# A helical minibinder against a bacterial nucleotidyltransferase

The binder covers a largely helical face of a bacterial nucleotidyltransferase. The site combines a cluster of basic side chains, a tyrosine beside two glutamates, a leucine patch and a loop carrying another tyrosine.

Target sequence: MSNDIRWQQRFFNYQKALKQLKAGVDLSAQRELSLLEKQGIIQAFEYTHELAWKTMKDFLDYKGSTEQIYGSKDATRQAFLMGLIAHGEDWMRMILSRNLTSHTYDEKTVEEIVNEVLGNYSFRFEELEQKLSTLLKEESL

Starting binder, 64 residues: MKKLSKEEYKEILKEFNKKYRKKFWKKFKKMDEQFGGGDFEAMEKHMIEFFEARIKYVEEKRKR

Computed backbone of the complex, before any changes:
Amino acid sequence: MSNDIRWQQRFFNYQKALKQLKAGVDLSAQRELSLLEKQGIIQAFEYTHELAWKTMKDFLDYKGSTEQIYGSKDATRQAFLMGLIAHGEDWMRMILSRNLTSHTYDEKTVEEIVNEVLGNYSFRFEELEQKLSTLLKEESL
Amino acid sequence: MKKLSKEEYKEILKEFNKKYRKKFWKKFKKMDEQFGGGDFEAMEKHMIEFFEARIKYVEEKRKR
Repeated sequence: MSNDIRWQQRFFNYQKALKQLKAGVDLSAQRELSLLEKQGIIQAFEYTHELAWKTMKDFLDYKGSTEQIYGSKDATRQAFLMGLIAHGEDWMRMILSRNLTSHTYDEKTVEEIVNEVLGNYSFRFEELEQKLSTLLKEESL
Repeated sequence: MKKLSKEEYKEILKEFNKKYRKKFWKKFKKMDEQFGGGDFEAMEKHMIEFFEARIKYVEEKRKR
């Protein structure tokens, strides 16, 4: 039987997206990335972040949050206040970086985003994955 | 094939984004919403197609 709880359904997709992003992070630890590979990491960051904040929104909705969530900034703020995520400033910077991905025709912008993904955002995504995995196990008990 | 300068590459990608980026993300978000997180295999294929379309767009501009 497939899972019918919305935040858990999206969480499984989030895990798959994060696995692909981590493969890019692992590659970067082995050698210098080509421009094409940097673009691939940025794309992986884009959809991992999209799934992350929507999973947070689905979770908050599932737990009966009374505040309306109108986008990634609202989801991030409420997730931080609820204790679903730590490092709120890093998550807010992630939203700015996500907006900058429309300017990846600019080499300086590409380098800035990739450096933040490899050195910061990938760890934030892993922290969220672990937190939600723990909550998933608690729900099934 | 002509090797692109940094400035030429930048302008080609800017043009690509102007033409296709909004359509791509609109479809991704629709797929994600339709399935409560979507069918990841279908969403991944869509992401790969967009990535490949970018490569093809740059290559076609290099031939001109």

The binder's first helix runs from the target's Tyr105 loop, past Tyr47, to Arg10. A short loop leads into the second helix, which returns over target Asn13, Gln43 and Leu36. None of these designs has been made or assayed, so all structures and outcomes are predictions.

## Round 1: M47I

M47I, in the second helix, ranks lower than the starting design and is dropped. Both side chains rest against target Gln43 and Tyr47, and the backbone hydrogen bond with Gln43 survives. Binder Glu33 loses its salt bridge to target Arg10, but nothing local explains the result.

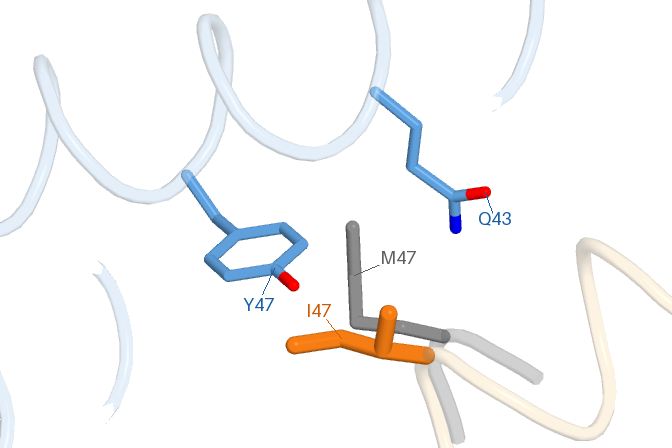
M47I beside target Gln43 and Tyr47, with the old side chain gray, the new one orange and target residues blue. In every panel, a dashed line is a polar contact in that particular model; the discussion ignores those that don't recur across predictions.

## Round 2: E33Q

E33Q, at the end of the first helix, is predicted to weaken binding. Glutamate pairs with target Arg10, whereas the glutamine variant cannot be placed reliably on the target. The two side chains are similar in shape, so the missing charge is the likely cause. Glu33 stays.

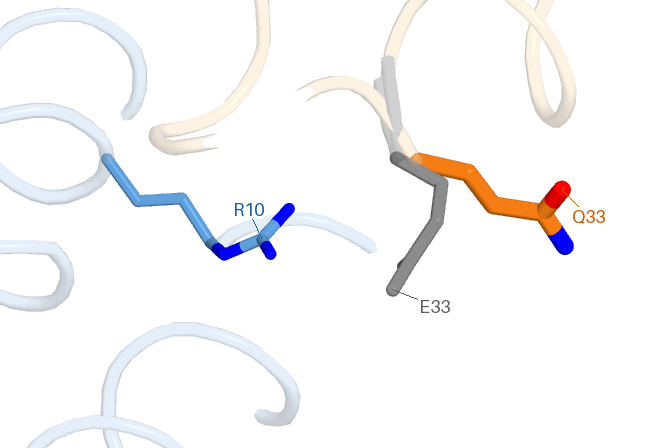
E33Q with target Arg10.

## Round 3: K14L

With K14L in the first helix, the modelled interface deteriorates. Leucine lies against target Tyr105, as lysine does. Elsewhere the binder gains packing but gives up polar links to target Arg10, Asn13 and Ser102, possibly a poor exchange. The starting design remains the current lead.

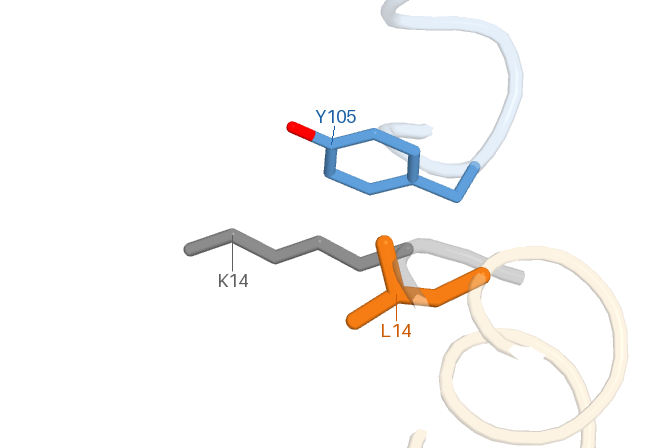
K14L next to target Tyr105.

## Round 4: D32G

D32G, late in the first helix, brings a large predicted loss and is discarded. Aspartate bridges to target Arg10 and Lys54; with glycine, the binder's placement becomes uncertain. Glycine removes the charge and may also loosen the helix.

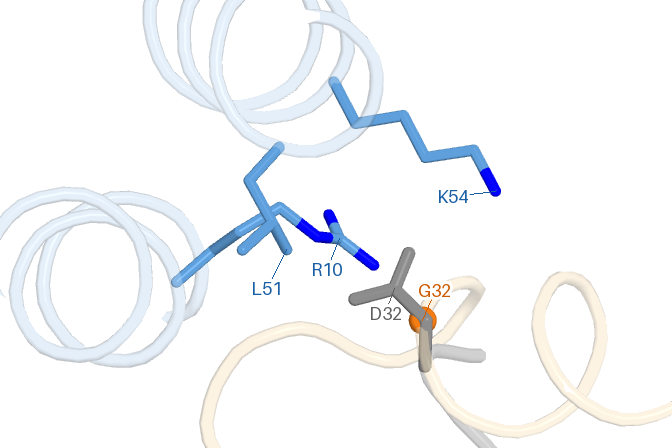
D32G overlaid on the earlier design's pose, near target Arg10, Leu51 and Lys54.

## Round 5: K14R

K14R scores below the current lead, so lysine stays. Arginine preserves both the positive charge and the packing against target Tyr105, and the contacts offer no explanation for the difference.

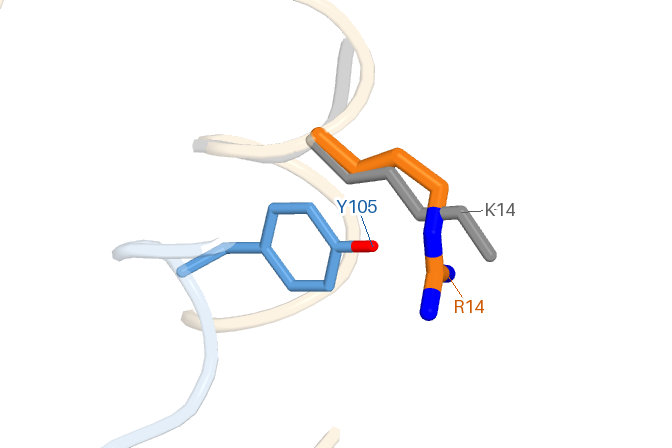
K14R next to target Tyr105.

## Round 6: K29R

K29R, in the first helix, is predicted to strengthen binding and is carried forward. Lysine only leans on target Glu50, while arginine forms a salt bridge with it. The broad guanidinium group is well suited to a carboxylate, and this pairing apparently outweighs the nearby positive charges of target Lys54 and Arg98, as well as a lost backbone hydrogen bond between binder Asp32 and target Arg10.

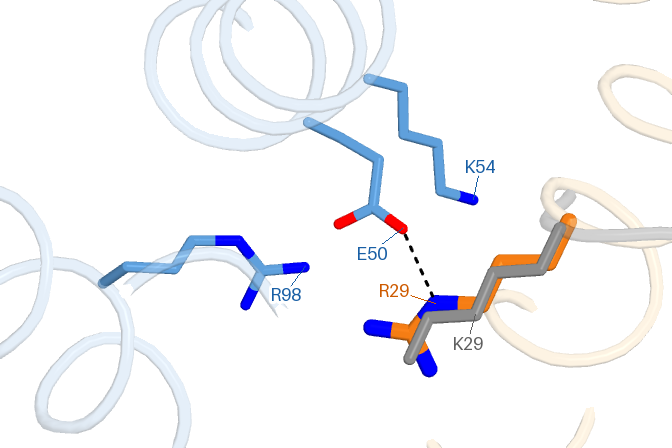
K29R among target Glu50, Lys54 and Arg98.

## Round 7: R54N

R54N, in the second helix, ranks far lower and is dropped. In the current lead, arginine lies against target Gln39. Asparagine, probably too short, makes no lasting contact. It is also a poorer helix former, which may add to the cost.

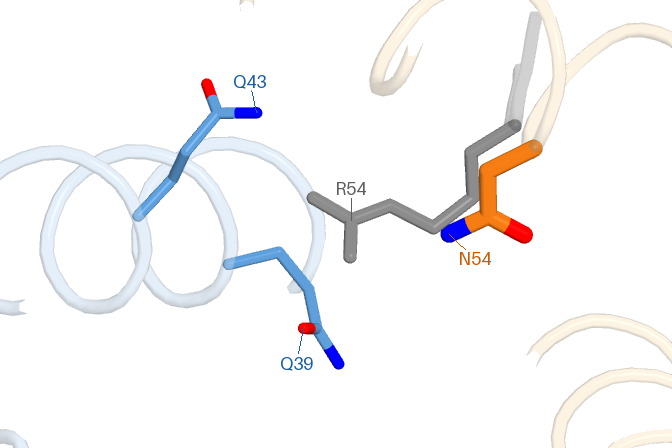
R54N with target Gln39 and Gln43.

## Round 8: K14L+R21I

The modelled interface deteriorates sharply with K14L+R21I, both in the first helix. Binder Arg21 forms a salt bridge with target Glu46, hydrogen-bonds to Thr101 and touches Ser102; isoleucine merely grazes Ser102. Binder Leu14 keeps target Tyr105 and adds His103 and Thr104. Losing the arginine's polar network is a plausible cause, though K14L is also unfavorable alone. Neither is kept.

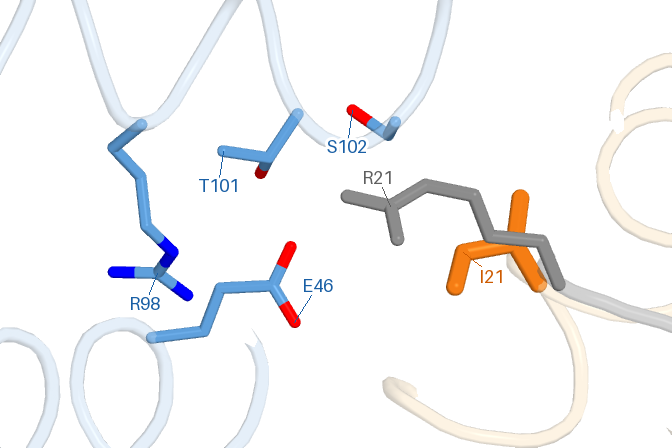
R21I with target Glu46, Arg98, Thr101 and Ser102.

## Round 9: F40W+F51W

F40W+F51W, enlarging two rings on the second helix, scores about level with the current lead and is not adopted. Trp40 retains target Asn13, Lys16 and Ala17 but loses Gln20. Trp51 retains target Leu36, Gln39 and Gly40 but loses Gln43. A tie could mean two neutral substitutions or two that cancel.

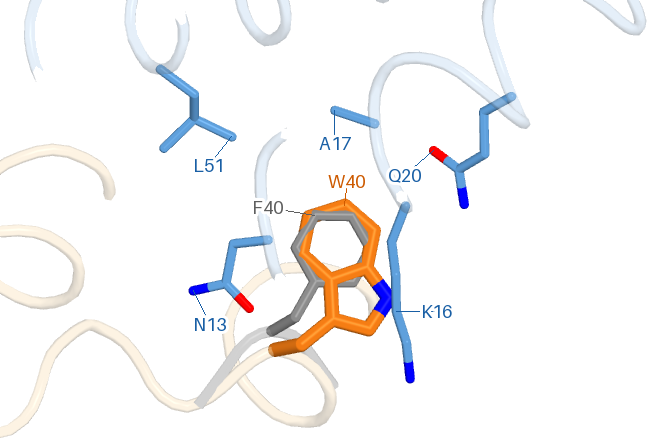
F40W near target Asn13, Lys16, Ala17 and Gln20.

## Round 10: K10W+D32V

K10W+D32V, toward opposite ends of the first helix, gives a predicted loss and is set aside. Trp10 spreads over target Tyr105, Asp106, Glu107 and Val110, giving up lysine's salt bridge to Asp106. Val32 touches target Leu51 and Lys54 and has a backbone hydrogen bond with Arg10, but both of aspartate's salt bridges disappear. The added packing may not repay the lost charge pairs, though neither substitution can be blamed separately.

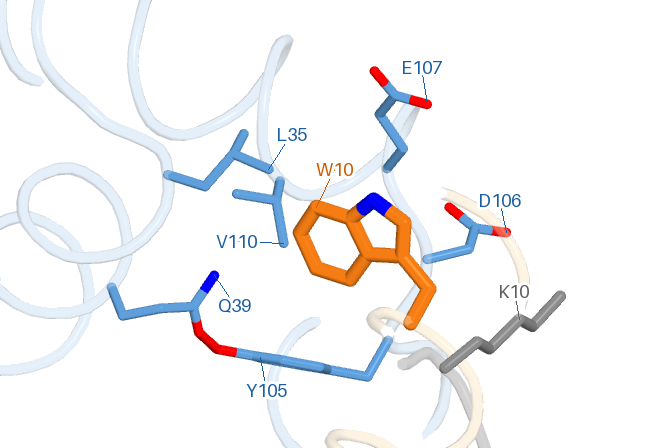
K10W near target Tyr105, Asp106, Glu107 and Val110.

## Round 11: F40W

F40W alone ranks higher and joins K29R in the current lead. The indole still covers target Asn13, Lys16 and Ala17, and exchanges Gln20 for Tyr47. Reaching that aromatic neighbor plausibly supplies the benefit. The result also suggests that F51W offsets F40W in round 9.

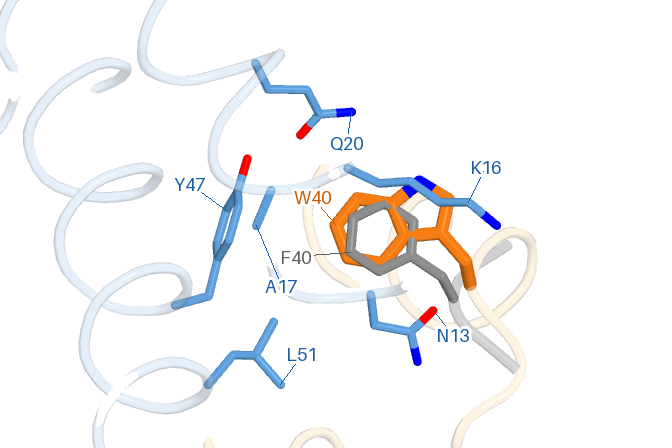
F40W with target Asn13, Lys16, Ala17, Gln20 and Tyr47.

## Round 12: K10Y+M47I

With K10Y+M47I, one in each helix, the modelled interface improves, and both are carried forward. Tyr10 trades the salt bridge to target Asp106 for broad packing across Tyr105, Asp106, Glu107 and Val110. Ile47 keeps methionine's contacts with target Gln43 and Tyr47, while binder Lys6 and Leu13 gain packing. Tyrosine looks the likelier contributor, given round 1, but it is not tried alone and the background has changed.

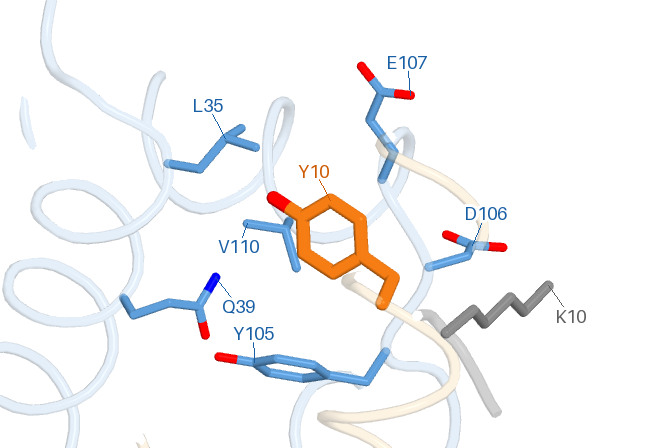
K10Y near target Tyr105, Asp106, Glu107 and Val110.

## Round 13: N17H

N17H, midway along the first helix, leaves predicted binding essentially unchanged. Asparagine only brushes target Tyr105, whereas histidine both presses against it and hydrogen-bonds to it. The new bond may just repay the cost of taking polar groups out of water. Asn17 stays.

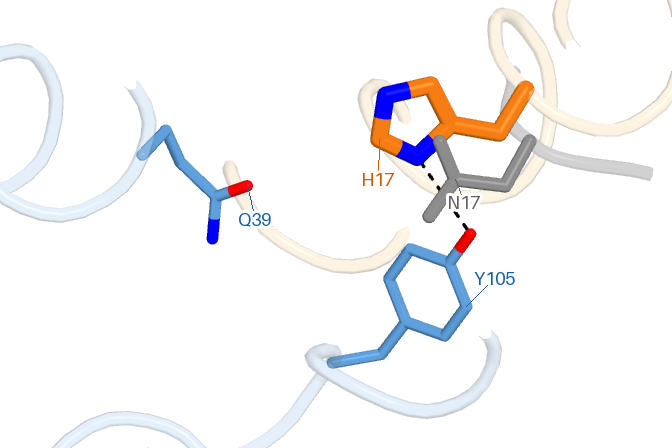
N17H with target Gln39 and Tyr105.

## Round 14: F28N+Q34G

F28N+Q34G scores far below the current lead and is discarded. Phe28, in the first helix, sits against target Tyr47 and Leu51, and Gln34, in the loop, has a backbone hydrogen bond with target Arg6. The variant has no well-defined binding position. A small amide probably covers that hydrophobic surface poorly, and glycine may slacken the loop, but the effects cannot be separated.

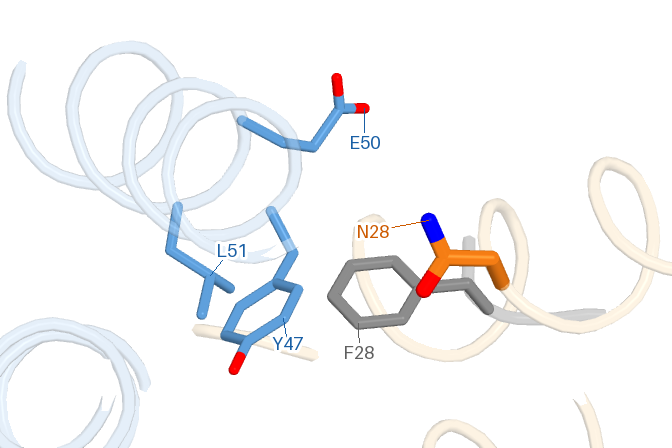
F28N superimposed on the earlier design's pose, with target Tyr47, Glu50 and Leu51.

## Round 15: E33I

E33I is predicted to weaken binding and is not kept. In the current lead, Glu33 forms salt bridges with target Arg6, Arg10 and Lys54, while isoleucine finds no stable partner. Binder Asp32 picks up target Lys54, apparently without making up the difference. As with glutamine, the result points to a need for negative charge.

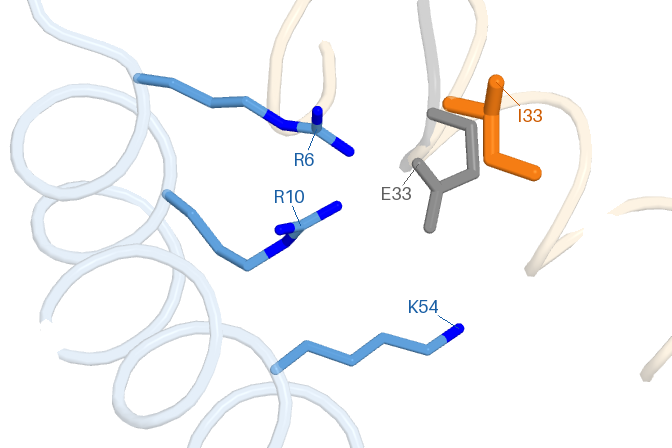
E33I with target Arg6, Arg10 and Lys54.

## Round 16: G38F

G38F, in the connecting loop, ranks lower, leaving the current lead unchanged. Phenylalanine touches target Gln9, but the loop loses its backbone hydrogen bonds from position 38 to target Asn13 and from Gly37 to target Gln9. Glycine probably permits a turn that a bulky residue disturbs.

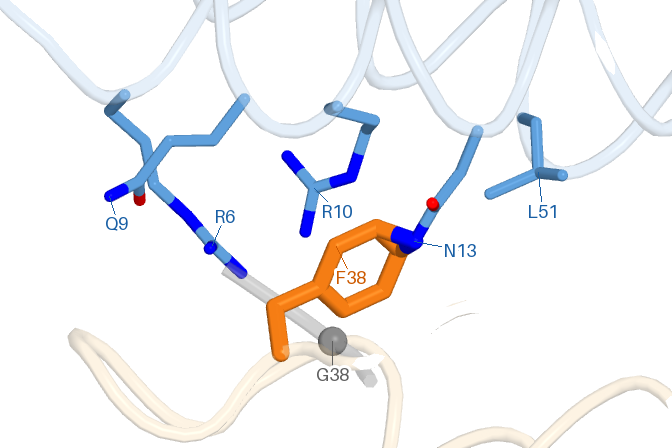
G38F near target Arg6, Gln9, Arg10 and Asn13.

## What this target wants from a binder

The best design is the one from round 12, carrying K10Y+K29R+F40W+M47I. It ranks far above the start, and its interface is modelled with confidence.

Final sequence: MKKLSKEEYYEILKEFNKKYRKKFWKKFRKMDEQFGGGDWEAMEKHIIEFFEARIKYVEEKRKR

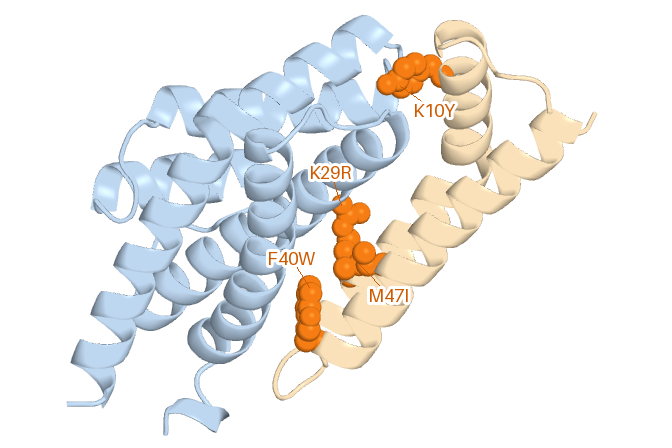
The final complex, with the target pale blue, the binder pale orange and side chains that differ from the start as orange spheres.

The predictions favor an aromatic center, with binder Trp25, Phe28 and Trp40 gathered around target Tyr47. On the flanks, binder Tyr10 covers the target's Tyr105 loop, and binder Phe51 and Ile55 cover target Leu36. Tyr10 and Ile47 are supported only as a pair, while Trp25 and Ile55 are never varied.

Around this center, the models prefer matched charges: acids at binder positions 32 and 33 facing the target's Arg6, Arg10 and Lys54 cluster, and arginines at 21 and 29 facing target Glu46 and Glu50. They also favor keeping binder Lys14, Gly38 and Arg54, although Arg54 shows no steady contact in the final model.

The changes to avoid, by these predictions, are neutralizing the acids, shortening the arginines, removing the central ring at 28 and crowding the loop at 38. Extra bulk at 51 and an extra hydrogen bond at 17 bring no evident predicted gain, so a larger side chain or a new contact is not enough by itself.